Engineer: How does a nanobody grip a patch of beta sheet where nonpolar side chains lie among acidic ones, with lysines off to one side? The target is a PepSY domain-containing protein.

Target sequence: MSYVDPDYKTKKAFKEAVTAGIEHRTYSYAGVFPTKQDGHDVIEGPHYPKAHAWYAEVEVSDGVVIKVVA

Starting nanobody: QVQLVESGGGSVQAGGSLRLSCAASGYTSSYNLIAWFRQAPGKGDERVAVISIRLGITNYADSVKGRFTISQDNAKNTVYLQMNSLKPEDTALYYCASMDLLGDDDGEWNWGQGTQVTVSS

Computed backbone of the complex, before any changes:
């Protein structure tokens, strides 16, 4: 599972930003491990200050979110 | 509605192992997450581990990485938490929860009743 940059307080805000065409790159917390670059991943958000309030399944291509699946 | 039944809790000495089971039924879709949470006296809830049923993708709290493993057996509709190298600090009520990602954006966890784990030094 991964975080996204930019970060969002709510799933609704994330979904709206993806629809608006804002670029979202996935990352892991300390950046120690590479995130999945292609295929499906689960986004957990927000990263900060109150982590893991929402979850989304996404499709990722070249480390960037291209679609919110669920 | 998803129904969750935990089992496998008990008492163990530090350094020991336990395996928790979460039997799940009533999924309306394959887009469920299953998570294990724990609550220790005087502390808030901690999400220990999470798995995507559809993708098999997992994550862990830093406090349990390398010691705990979440897994699934889809034939039995069961999620496991293998807990190794247990410490007294792992003493808590452990409960599983589910979330359907196809629900509203305000997705809520559906909670089990919990199973007690006690680790003595």
């Amino acid at each position: 599972m991964s975080y996204v940059d930019p970060d969002y307080k709510t799933k609704k805000a994330f979904k709206e930003a993806v629809t608006a065409g804002i670029e979202h790159r996935t990352y892991s917390y300390a950046g120690v491990f590479p995130t999945k670059q292609d295929g499906h991943d689960v986004i957990e958000g927000p990263h900060y200050p109150k982590a893991h309030a929402w979850y989304a399944e996404v499709e990722v291509s070249d480390g960037v979110v291209i679609k919110v699946v669920a | 509605q998803v129904q969750l039944v935990e089992s496998g809790g008990g008492s163990v000495q530090a350094g020991g192992s336990l395996r928790l089971s979460c039997a799940a039924s009533g999924y309306t879709s394959s887009y469920n997450l299953i998570a294990w949470f724990r609550q220790a006296p005087g502390k808030g809830d901690e999400r220990v581990a999470v798995i995507s049923i559809r993708l098999g993708i997992t994550n862990y709290a830093d406090s349990v990485k390398g010691r705990f493993t979440i897994s699934q057996d889809n034939a039995k509709n069961t999620v496991y938490l293998q807990m190794n190298s247990l410490k007294p600090e792992d003493t808590a009520l452990y409960y599983c929860a589910s979330m359907d990602l196809l629900g509203d954006d305000d997705g809520e966890w559906n909670w089990g009743q919990g199973t007690q784990v006690t680790v003595s030094s």

Analyst: All structures and binding effects here are computed, not measured, and may be mistaken. Numbering is sequential along each chain, without an antibody scheme.

Initially, binder L33, M99, L101 and W109 gather around target Y55, while binder R47 and R54 form salt bridges with target E44 and E57, respectively. Each mutant is compared with its parent, the best design up to that point.

Engineer: What does G103Y do? This CDR3 glycine has no lasting contact with the target.

Analyst: The mutant ranks higher and becomes the parent. The tyrosine finds no stable partner either, but binder L101 now reaches target A56 and E57, while binder D105 leaves target K12. Replacing a flexible glycine may help indirectly by shaping the loop.

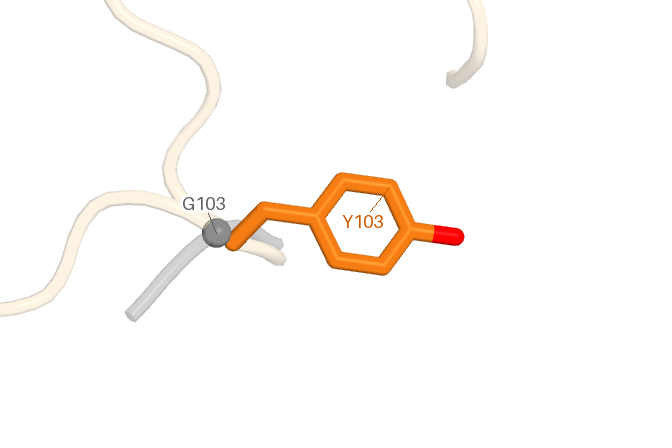
G103Y, with the old side chain gray and the new one orange; target residues, blue in close-ups, are too distant to appear. Only one of the repeated predictions is pictured each time, with dashes for its possible hydrogen bonds; the discussion ignores those that don't recur across predictions.

Engineer: And N32L/Y103G/D105R? Of these, only D105 engages the target, pairing with its K11 and K15.

Analyst: Predicted affinity falls. None of the new residues holds a contact, and binder D106 takes over target K11. Putting arginine near lysines and restoring the glycine are both plausible costs, but the swaps cannot be separated.

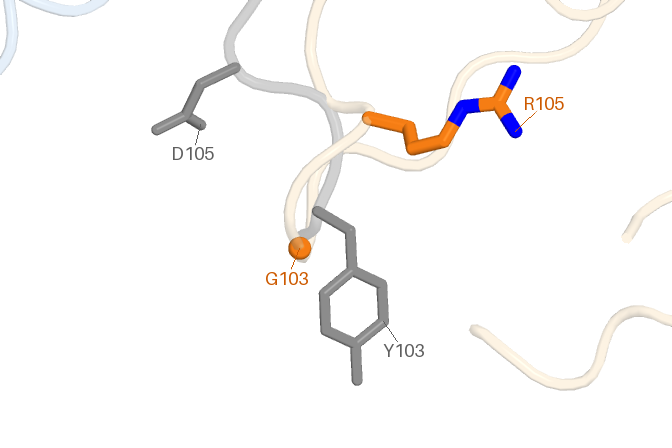
D105R and Y103G, with the old binder laid onto the new pose and no target residue in range.

Engineer: In CDR2, I57 rests against target M1 and D41. What about I57V?

Analyst: Predicted binding is essentially unchanged, so the parent stays. Valine keeps target M1 and trades D41 for V42, apparently an even exchange.

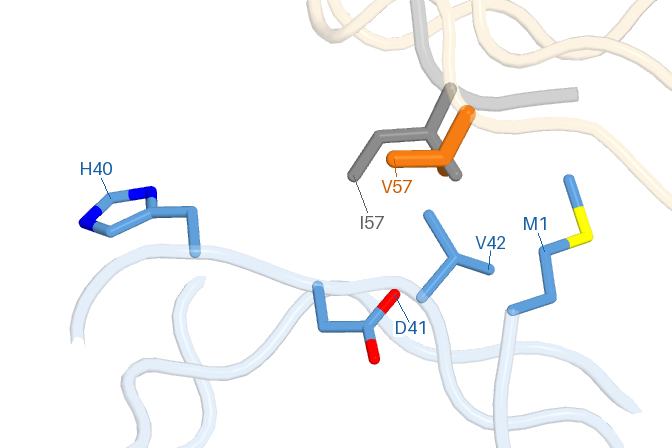
I57V beside target M1, H40, D41 and V42.

Engineer: Nearby, L55 lies against target H40 and E57. How does L55A fare?

Analyst: It ranks far lower. Alanine hardly reaches either residue, and binder R54 loses its hydrogen bond to target H40. New contacts, including a hydrogen bond from binder S52 to target E57, do not compensate. Leucine's bulk probably helps seat the loop.

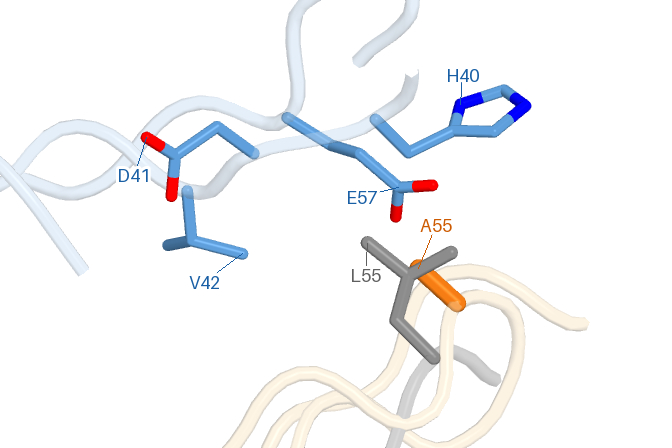
L55A with target H40, D41, V42 and E57.

Engineer: What happens with T58I, where the CDR2 threonine only grazes target M1?

Analyst: The swap is predicted to be harmless, but brings no gain and is not kept. Isoleucine also just brushes M1, suggesting that this side chain contributes little.

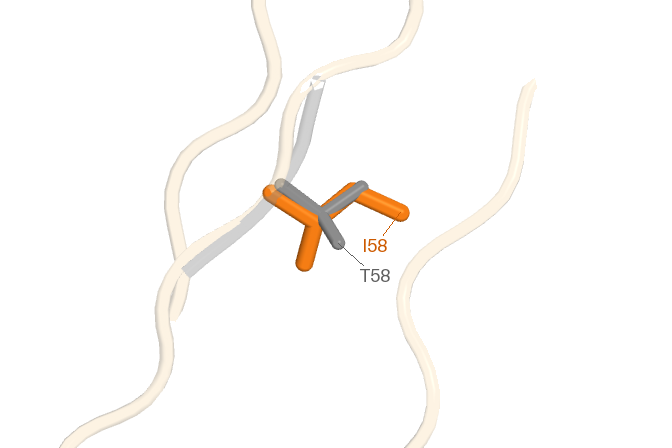
T58I, with no target residue near enough to draw.

Engineer: Consider L33F/L55P/I57L. L33 in CDR1 touches target Y55, while L55 meets target H40 and E57, and I57 meets target M1 and D41.

Analyst: Predicted affinity decreases sharply. The complex cannot be modelled reliably, so the new contacts are unknown. Phenylalanine might crowd target Y55, or proline might distort CDR2, but no single swap can be blamed.

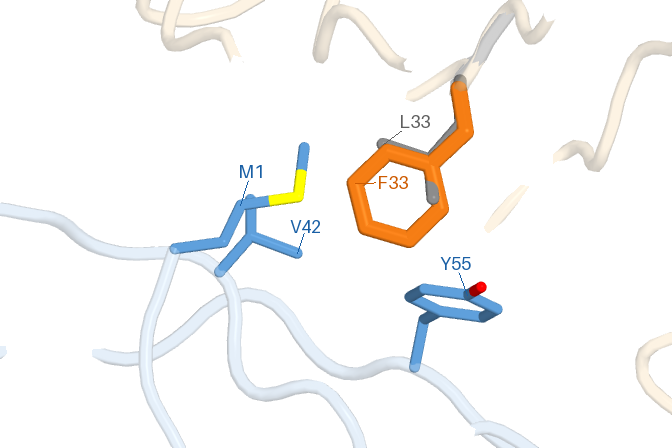
L33F, with the mutant laid onto the parent's pose, near target M1, V42 and Y55.

Engineer: N59 in CDR2 touches target M1 and hydrogen-bonds to target E44. What does N59S give?

Analyst: Predicted binding is improved, making this the new parent. Serine preserves both contacts, and binder T58 gains a backbone-to-backbone hydrogen bond with target M1, although binder L101 slips off target A56. The shorter polar side chain may let the backbones approach.

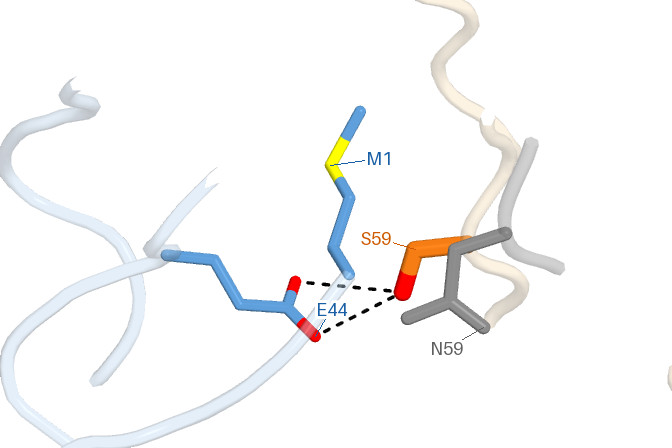
N59S with target M1 and E44.

Engineer: How does I57V behave in this parent, where I57 still contacts target M1 and D41?

Analyst: It again ranks about level and is set aside. Valine makes the same trade of D41 for V42, and binder L33 also reaches target V42. Either branched side chain seems adequate.

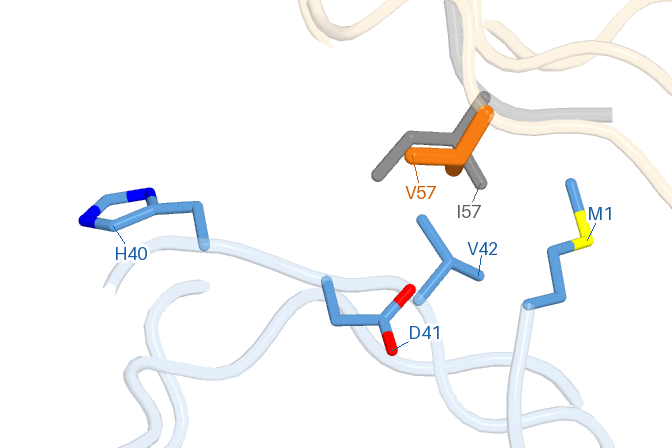
I57V among target M1, H40, D41 and V42.

Engineer: Back in CDR3, G107 skims target A53. What about G107D?

Analyst: This swap is predicted to be harmful. Aspartate settles against target W54, and that added contact does not explain the decline.

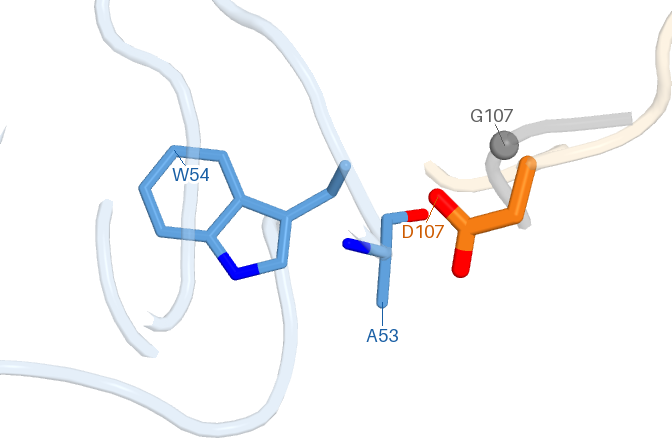
G107D beside target A53 and W54.

Engineer: And S52D? This CDR2 serine makes only glancing contact with target M1 and V42.

Analyst: Predicted affinity falls steeply. Aspartate presses against target V42 and E57, bringing two negative charges together. The binder shifts, losing the hydrogen bond from its R54 to target H40 and the packing of its D105 against target K11. Charge repulsion is the likely cause.

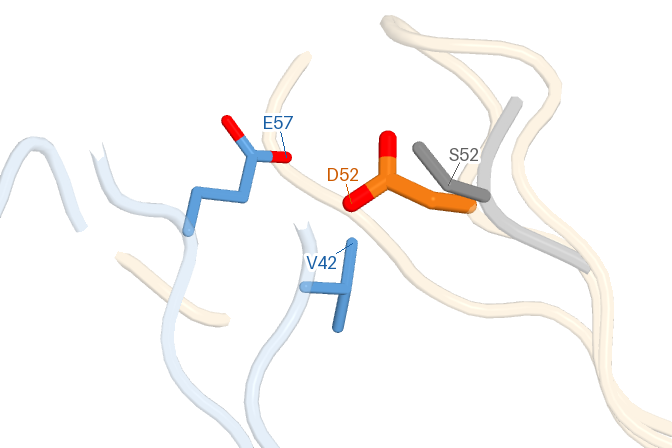
S52D with target V42 and E57.

Engineer: L101 in CDR3 nestles against target Y55, E57 and A70, and its backbone hydrogen-bonds to target K11. What follows from L101R?

Analyst: Predicted binding is greatly reduced, and no dependable pose emerges. Although target E57 offers an opposite charge, this largely nonpolar spot near K11 probably accommodates a long, positive side chain poorly.

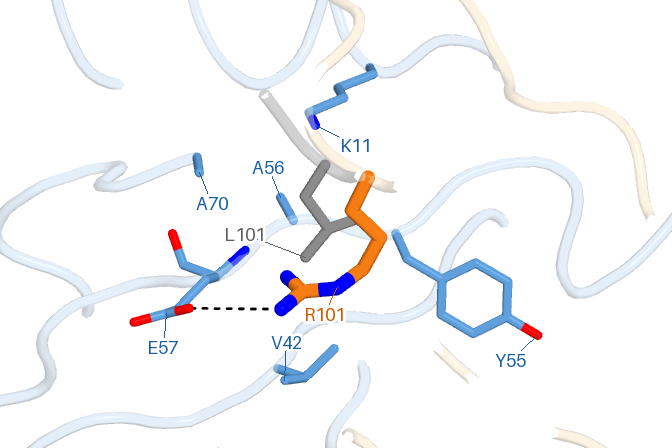
L101R with target K11, V42, Y55, A56, E57 and A70.

Engineer: What about L55K, replacing the leucine that covers target H40 and E57?

Analyst: The mutant ranks much lower. Lysine still touches H40 but loses E57 instead of pairing with it, and binder R54's hydrogen bond to H40 disappears. Taken with alanine, this suggests the position needs nonpolar bulk of a suitable shape.

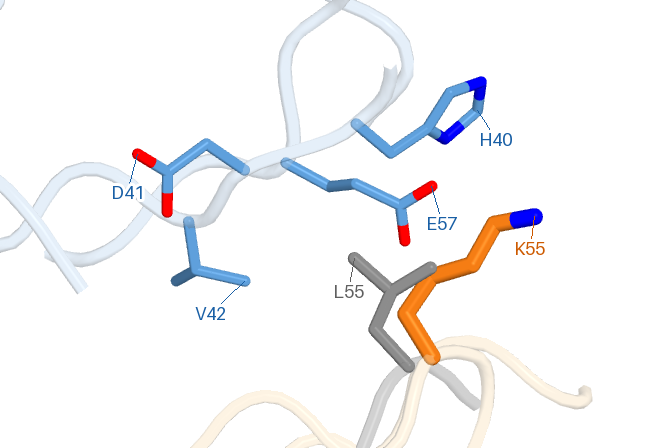
L55K near target H40, D41, V42 and E57.

Engineer: Binder S59 contacts target M1 and hydrogen-bonds to target E44. How does S59M compare?

Analyst: There is a large decrease in predicted affinity. Methionine retains the M1 contact, but the bond to E44 goes, as does the backbone bond between binder T58 and target M1. Asparagine and serine can both donate to E44, so a compact donor appears to suit this position.

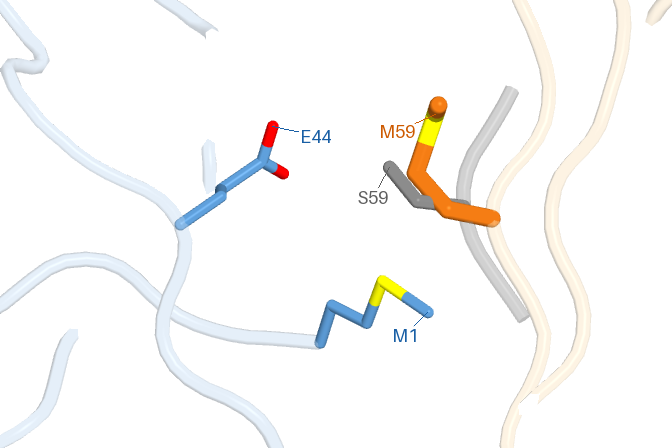
S59M beside target M1 and E44.

Engineer: I51, also in CDR2, scarcely meets target M1. What does I51F do?

Analyst: It ranks lower. Phenylalanine remains marginal to the interface, while binder V50 gains target Y55 and binder I57 gains target V42. Those contacts leave the result unexplained, though the ring might disturb the nanobody's own packing.

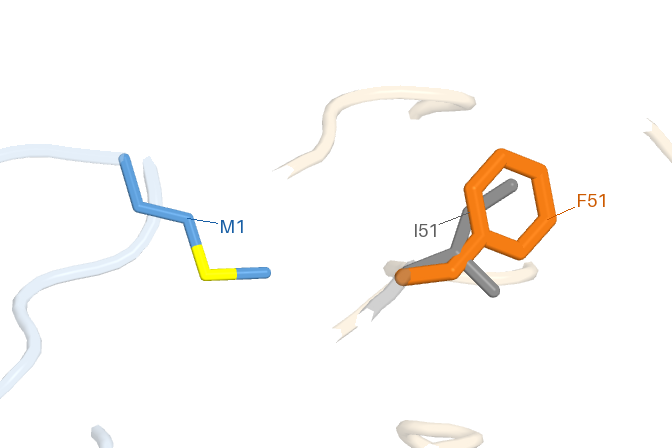
I51F with target M1.

Engineer: And D105P? This CDR3 aspartate leans on target K11 and forms a salt bridge with target K15.

Analyst: Predicted binding is reduced. Proline loses the bridge and only brushes K11, and binder L101 lets go of target E57. Both proline and the earlier arginine remove an acid facing lysines, a plausible cost, though proline may also bend the loop.

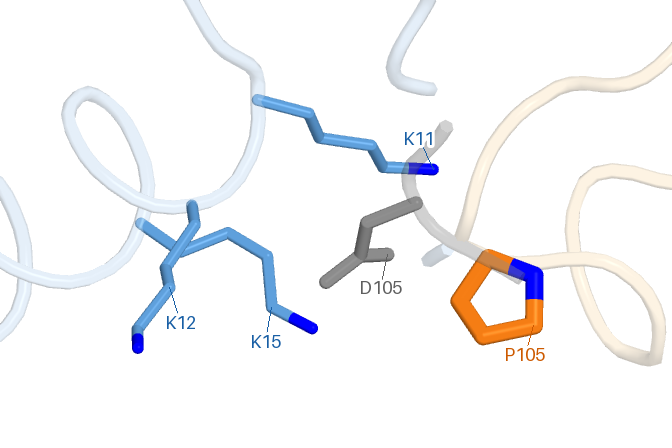
D105P near target K11, K12 and K15.

Engineer: What about I57V/M99R/G107D? I57 touches target M1 and D41, M99 in CDR3 lies on target Y55, and G107 grazes target A53.

Analyst: Predicted affinity rises, and all three swaps carry forward. V57 contacts target M1 and V42. R99 stays against target Y55 and hydrogen-bonds to the backbone of target A53, while D107 rests on A53 and bonds with it backbone to backbone. Binder D105 releases its lysines, but binder D104 forms a salt bridge with target K11, and binder D106 hydrogen-bonds to that lysine's backbone.

Alone, I57V is predicted to be harmless and G107D harmful. Arginine may therefore help CDR3 adopt an arrangement that accommodates D107, but without M99R alone, the credit belongs to the combination.

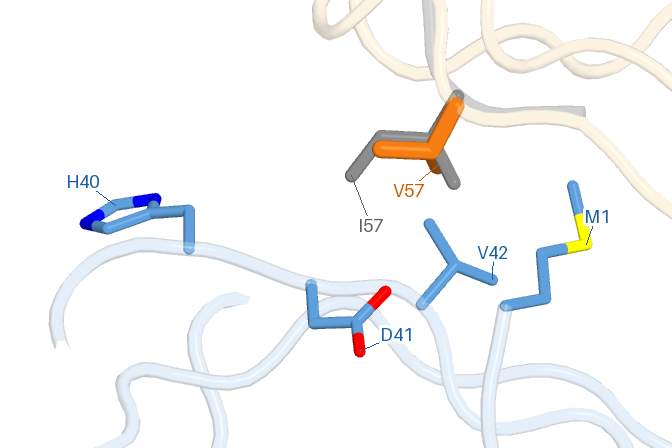
I57V, from the combined swaps, with target M1, H40, D41 and V42.

Engineer: Binder L55 now touches target H40, D41 and E57. What does L55I change?

Analyst: Predicted affinity holds about steady, and the parent keeps leucine. Isoleucine retains those contacts and adds target V42. Elsewhere, binder D104 pairs with target K15 and binder L101 loses target A56. Unlike alanine or lysine, a similarly sized hydrophobic residue seems to fill the role.

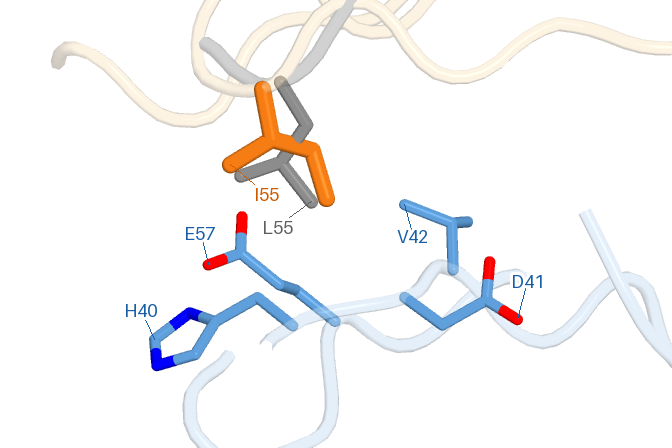
L55I with target H40, D41, V42 and E57.

Engineer: Which design is best overall?

Analyst: The one carrying I57V/N59S/M99R/G103Y/G107D. It ranks far higher than the start, and its interface is predicted with confidence.

Final nanobody: QVQLVESGGGSVQAGGSLRLSCAASGYTSSYNLIAWFRQAPGKGDERVAVISIRLGVTSYADSVKGRFTISQDNAKNTVYLQMNSLKPEDTALYYCASRDLLYDDDDEWNWGQGTQVTVSS

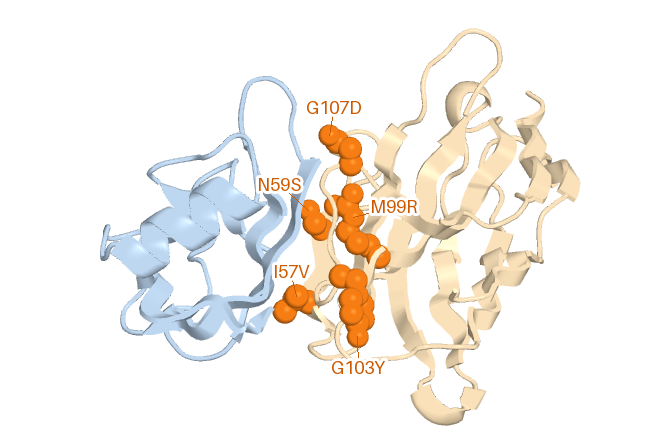
The whole final complex, with the target pale blue, the binder pale orange and side chains that differ from the start as orange spheres.

Engineer: So what does this target want from a binder?

Analyst: The predictions favor nonpolar cover for target Y55, supplied by binder L33, L101 and W109, with binder Y31 lying over target E57, V69 and A70. Binder R47 and R54 complement target E44 and E57. The roles of Y31, R47, R54 and W109 rest on modelled contacts alone, since none is swapped.

In CDR2, they favor leucine or isoleucine at 55, isoleucine or valine at 57, and a small hydrogen-bond donor at 59, with serine ahead of asparagine. In CDR3, they favor tyrosine over glycine at 103, acidic residues facing the target's lysines, and R99 together with D107 along the backbone of target A53.

They argue against shrinking binder position 55, putting positive charge at 55 or 101, or placing an acid at 52 beside target E57. Methionine at 59, phenylalanine at 51, proline at 105 and G107D on its own are also disfavored. A nearby acid on the target is not reason enough to trade a well-fitted leucine for a basic residue.